Student: The target is a bacterial GCN5-related N-acetyltransferase, with the sequence MYIRIAIDDDLNALATLFDEYRMCLGRESNLKDCKAFIQARLFENDSVIFLAFKSDVPVGFIQLFPSYSTILLKPLWYFDDLFVLEDYRGSGIATALVAKAKELADEAQVVAVRRDNIEGEGFLLI

The starting nanobody, numbered sequentially along its chain, is QVQLQESGGGLVQAGGSLRLSCAASGSTIRGLNVGWYRQAPGKQREFVAISLPRMSIYAGSVKGRFTISRDNAKNTVYLQMNSLEPEDTAVYYCNVEKEPAAYWGQGTQVTVSA

The predicted pose of the binder on its target:
Amino acid sequence: MYIRIAIDDDLNALATLFDEYRMCLGRESNLKDCKAFIQARLFENDSVIFLAFKSDVPVGFIQLFPSYSTILLKPLWYFDDLFVLEDYRGSGIATALVAKAKELADEAQVVAVRRDNIEGEGFLLI
Amino acid sequence: QVQLQESGGGLVQAGGSLRLSCAASGSTIRGLNVGWYRQAPGKQREFVAISLPRMSIYAGSVKGRFTISRDNAKNTVYLQMNSLEPEDTAVYYCNVEKEPAAYWGQGTQVTVSA
């Protein structure tokens, strides 16, 4: 298993994974809009995506979003979207993705948070 | 296969500057993630900076003093190190992430005297 930050050449793999993720959450397949969305994220540098590979096959991702905390007066990263293909679940891939993303945050001295599920507020803990 | 060659290390007084180079061969680094790490004697290797294609992330200890940059035409990544401190003394390594592995250079020594 190999984990790295996604690059432009990963666009098609990420689009497929994002489409599968969204369908697991009850959305209809929309590969075209997933591709456009990811293209924009990679171009604007407004998220960091870790991509996990098994035998050179992309099998999962975690996306984090750089932001800021007014209470802490510091930058922070939200660890938001986490997904592993169903056939690859239960082998520690999700745990490894979280660990890799948190390692980078710790090294960068950025506060790392997971989005909490706040009833009625629109935040979801994934 | 990617081969990496670091250069530009040396001895410098505190407050000084150095620019490290990481020349790549065997593959273009365009569109790949290229990082800098360092290891002082008796310590674990630590993260310094990583250049993503359109952004950079820095270790908290070097942010504002170090700048990572690229020259894709020369297939080379640079680390500009300003306001150097004795604590920056280490062997500096670059790496390129290209599955199934990360590729590392041999390192270049940076020594910052008080």

Tutor: All the structures and effects we discuss are computed, and none comes from measurement.

Student: What does R54T do in the binder's CDR2?

Tutor: Predicted binding is far weaker. R54 forms a salt bridge with target D8, hydrogen-bonds to the backbone of target L42 and packs against target F43. The mutant has no reliable pose, perhaps because threonine is too short to reach these partners.

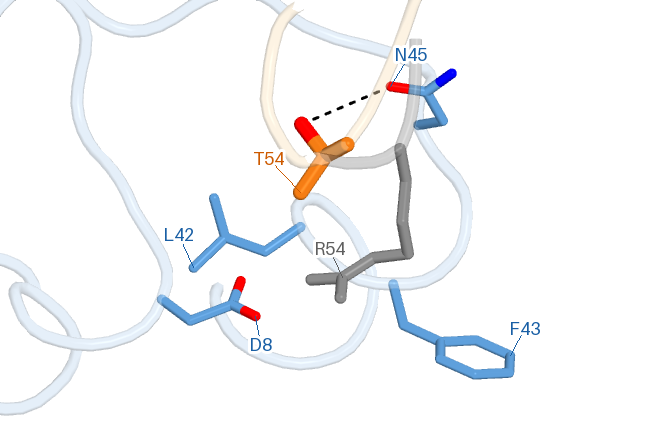
R54T near target D8, L42, F43 and N45, with the old side chain gray, the new one orange and target residues blue. Dashes in these pictures mark polar contacts in a single prediction; the description keeps to bonds found in a majority of the models.

Student: And P53T, next door?

Tutor: It ranks higher and becomes the parent sequence. Proline grazes target I7, while threonine grazes target D8. Such faint contacts explain little, though removing proline may let the loop settle more comfortably.

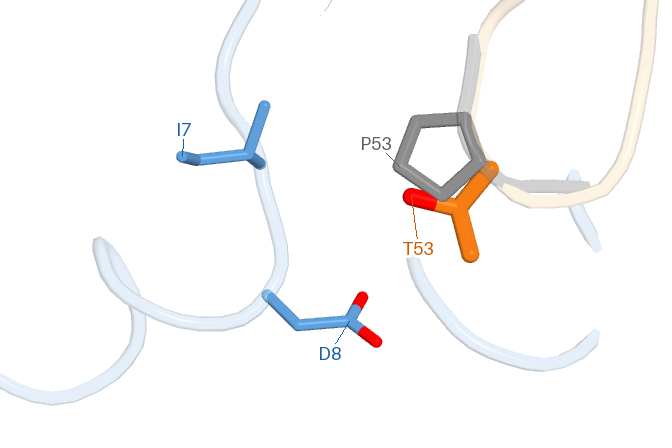
P53T beside target I7 and D8.

Student: How does I57L fare, also in CDR2?

Tutor: It is a much poorer predicted binder, with no dependable pose. I57 rests against target W77 and L104. Leucine is similarly hydrophobic but branches farther from the backbone, so shape probably matters here.

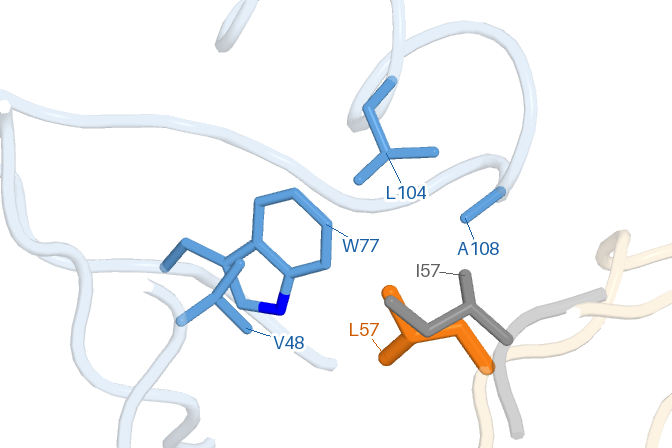
I57L among target V48, W77, L104 and A108.

Student: What about P100T in CDR3?

Tutor: It is predicted to improve binding greatly, and joins the parent sequence. Proline only brushes target Y2 and D56, whereas threonine packs against both, plus target F53, and hydrogen-bonds to D56. Binder E97 gains a hydrogen bond to target Y2. Binder E99 loses its contact with target F53 and trades its salt bridge to target R4 for a backbone hydrogen bond. The loop appears to seat more snugly.

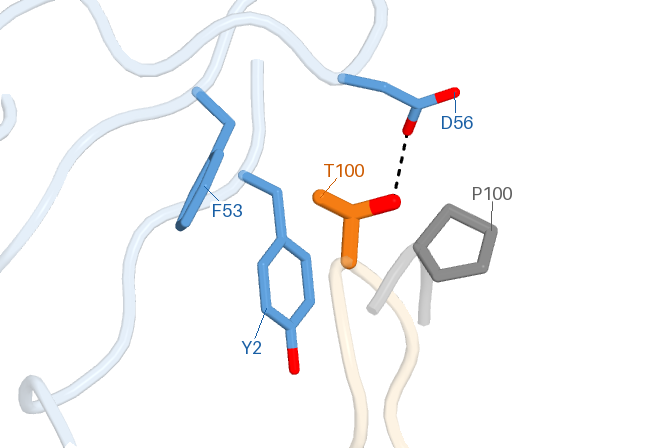
P100T with target Y2, F53 and D56.

Student: Suppose we combine N33Q in CDR1 with M55R in CDR2.

Tutor: The predicted effect is strongly negative. In the parent sequence, N33 hydrogen-bonds to the backbone of target I5, and M55 lies against target N45. The mutant finds no convincing pose. Either the longer amide or the new charge could be responsible.

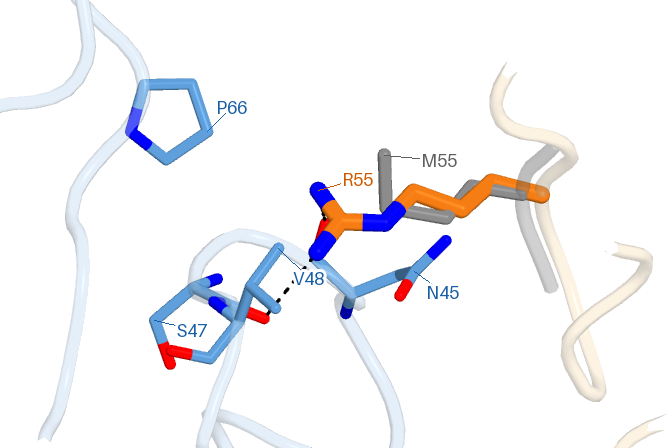
M55R near target N45, S47, V48 and P66.

Student: What happens with L52F in CDR2 and A101I in CDR3?

Tutor: The pair ranks far lower. L52 packs against target I5, and the backbone of A101 hydrogen-bonds to target Y2. Both replacements add bulk and may crowd the interface, but with the pose uncertain, neither can be singled out.

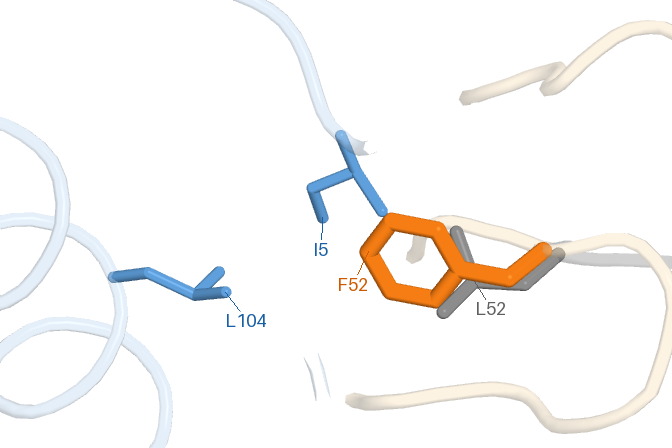
L52F near target I5 and L104, with the mutant overlaid on the parent's pose.

Student: And N33M together with T100F?

Tutor: Predicted binding is much weaker, and no clear pose emerges. Methionine cannot make N33's hydrogen bond to the target backbone, while phenylalanine puts a large ring where T100 fits against target Y2, F53 and D56. Either could be costly.

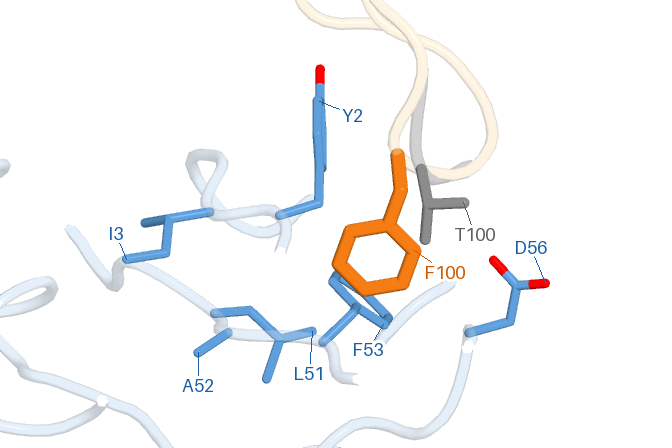
T100F near target Y2, I3, L51, A52, F53 and D56, with the mutant overlaid on the parent's pose.

Student: How about M55W with T100G?

Tutor: This is predicted to impair binding severely, leaving no trustworthy pose. Tryptophan brings a rigid ring where flexible methionine meets target N45, and glycine removes the side chain that packs at binder position 100. Their effects cannot be separated.

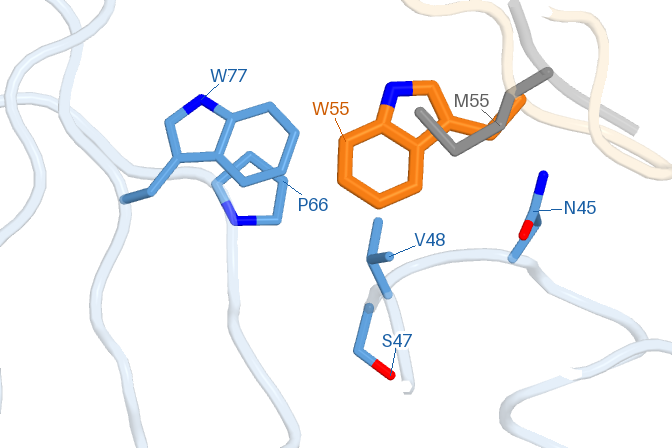
M55W near target N45, S47, V48, P66 and W77.

Student: What does R54K do?

Tutor: Predicted binding is essentially unchanged, and the parent sequence keeps arginine. Lysine gives up the salt bridge to target D8 and the bond to target L42, but hydrogen-bonds to the backbone of target F43 and still packs on target N45. A long, positive side chain seems to suffice without that salt bridge.

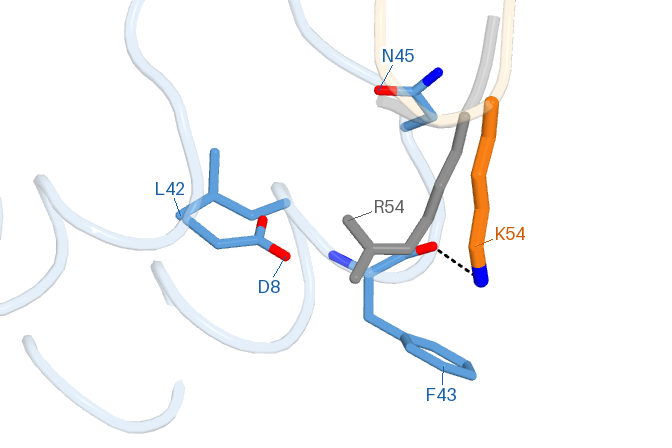
R54K with target D8, L42, F43 and N45.

Student: And R54H paired with T100N?

Tutor: It is a poorer predicted binder. Histidine stays against target F43 and N45, but has a hydrogen bond to target D8 in place of the salt bridge and misses target L42. N100 packs on target Y2 and F53 and hydrogen-bonds to target R4 and D56. Meanwhile binder E99 and A101 lose their backbone bonds, and E97 its packing on target R4. CDR3 may sit less well, though either mutation could account for the drop.

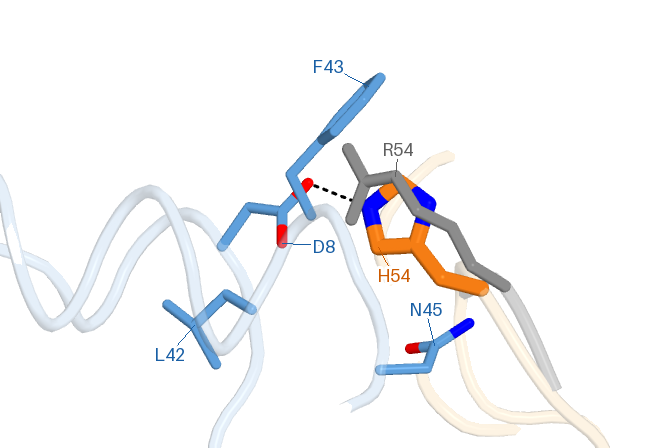
R54H with target D8, L42, F43 and N45.

Student: What about Y58L in CDR2 with E99G in CDR3?

Tutor: The predicted effect is positive, and both enter the parent sequence. Y58 skims target E107 and A108, leucine only A108. Glycine keeps the backbone hydrogen bond to target R4, so the glutamate side chain looks dispensable.

In CDR1, G31 gains a backbone-to-backbone bond with target D8, L32 packs on target I7, and N33 moves its bond from the backbone of target I5 to A6. Binder R54 loses its links to target D8 and L42. The closer CDR1 fit may explain the gain, but neither mutation can take sole credit.

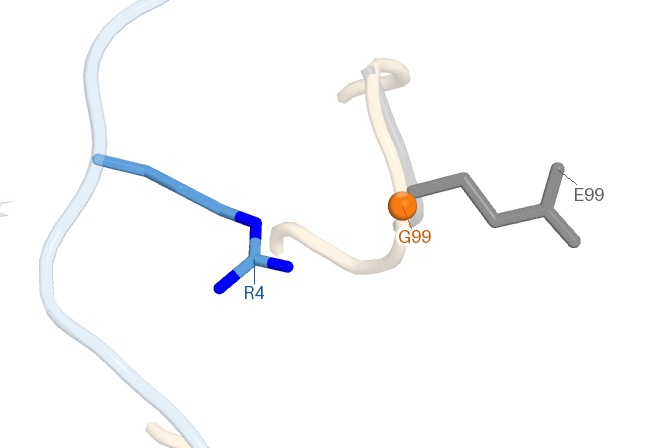
E99G beside target R4.

Student: What does T100V change?

Tutor: It ranks about level, so threonine stays. Valine has a similar shape and keeps the packing on target Y2, F53 and D56 without the hydrogen bond, while binder R54 loses its packing on target N45. Threonine's advantage over proline therefore probably owes little to its hydroxyl.

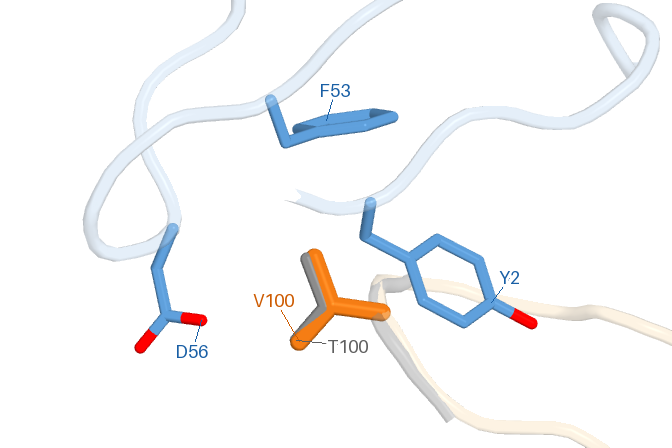
T100V with target Y2, F53 and D56.

Student: And R54I?

Tutor: The mutant ranks much lower. Arginine now lies along target F43, E44 and N45 and hydrogen-bonds to the backbone of F43. Isoleucine retains only the contacts with N45. Like threonine, it presumably lacks the reach and charged tip that arginine and lysine share.

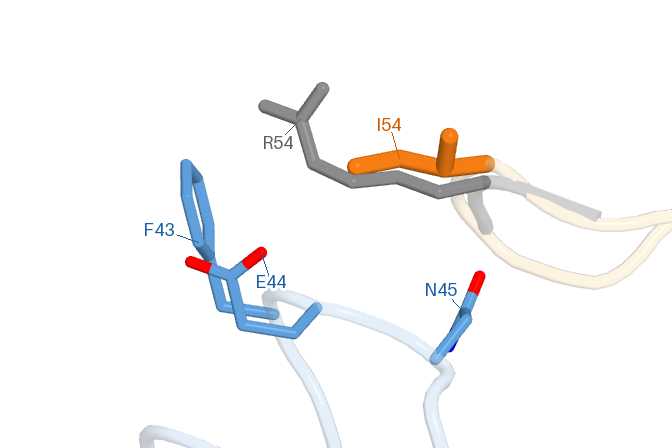
R54I with target F43, E44 and N45.

Student: How does L52A fare?

Tutor: Predicted binding is far weaker. Alanine still touches target I5, but the pose shifts. Binder R30 gains a salt bridge to target D9, and N33 returns from target A6 to I5, while G31 and L32 lose their hold on target D8 and I7. Leucine may act as a spacer that positions CDR1.

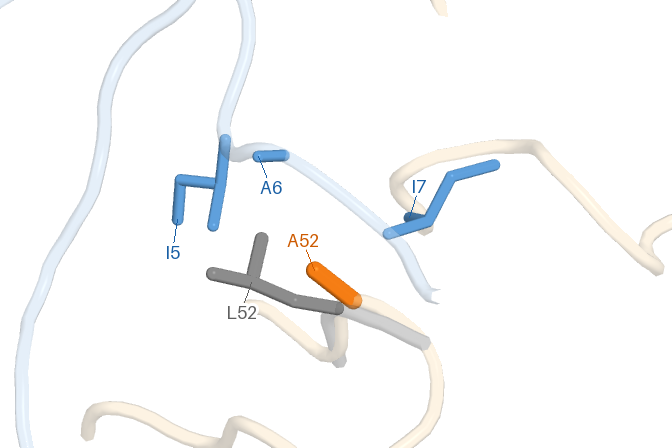
L52A near target I5, A6 and I7, with the old binder overlaid on the new pose.

Student: What about E97H and A101F, both in CDR3?

Tutor: Together they are predicted to impair binding sharply, and the pose becomes unreliable. E97 hydrogen-bonds to target Y2 and packs against the positive target R4, while A101 just grazes Y2. Losing the acid or adding a bulky ring could each upset this patch.

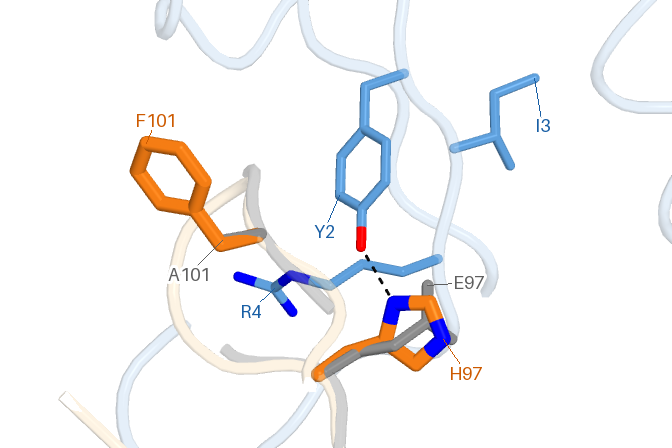
E97H and A101F near target Y2, I3 and R4.

Student: And I50T in CDR2?

Tutor: The predicted effect is strongly negative. I50 makes only glancing contact with target I5, and threonine makes no consistent contact. That hardly explains so large a loss; isoleucine may help support the binder's own surface.

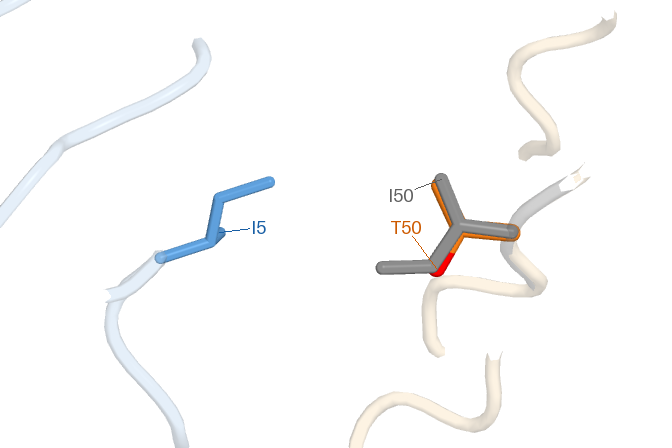
I50T near target I5.

Student: What does G31I do in CDR1?

Tutor: It ranks lower. Isoleucine packs on target D8 but loses glycine's backbone bond to it, and binder L32 leaves target I7. Binder T53 gains a hydrogen bond to target N45 and K98 a salt bridge to target D9, apparently without compensating. Glycine probably lets the backbones approach closely.

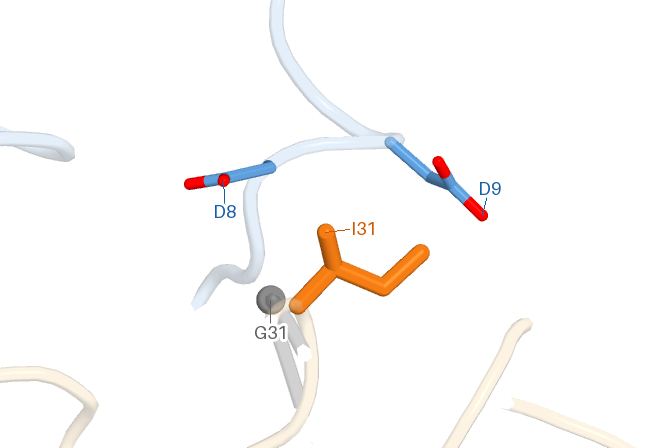
G31I beside target D8 and D9.

Student: Which design comes out best, then?

Tutor: The one carrying P53T, Y58L, E99G and P100T. It is a far better predicted binder than the start, and its interface is modelled with confidence: QVQLQESGGGLVQAGGSLRLSCAASGSTIRGLNVGWYRQAPGKQREFVAISLTRMSILAGSVKGRFTISRDNAKNTVYLQMNSLEPEDTAVYYCNVEKGTAAYWGQGTQVTVSA

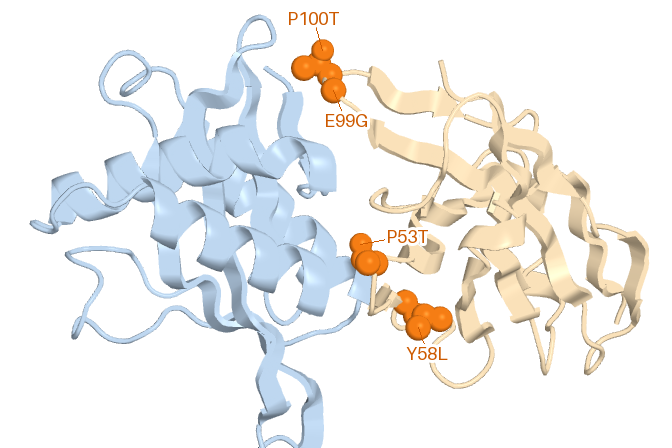
The final complex, with the target pale blue, the binder pale orange and side chains that differ from the start as orange spheres.

Student: What does this target want from a binder?

Tutor: The predictions favor a close fit along target R4 to D8, with backbone hydrogen bonds from binder G31 and G99, a side-chain bond from N33, and hydrophobic packing from L32 and L52. Binder I57 and framework F47 cover the patch around target W77, L104 and E107.

Binder position 54 does best with arginine or lysine reaching target F43 to N45, and position 53 with threonine over proline. Position 100 favors a small branched side chain, threonine or valine, against target Y2, F53 and D56, with E97 nearby meeting target Y2 and R4.

The predictions argue against short side chains at binder 54, shrinking L52, reshaping I57, making I50 polar or adding bulk at G31. Larger residues at 33, 52, 55, 97 and 101 also fare badly, but appear only in double mutants, so those warnings are less certain.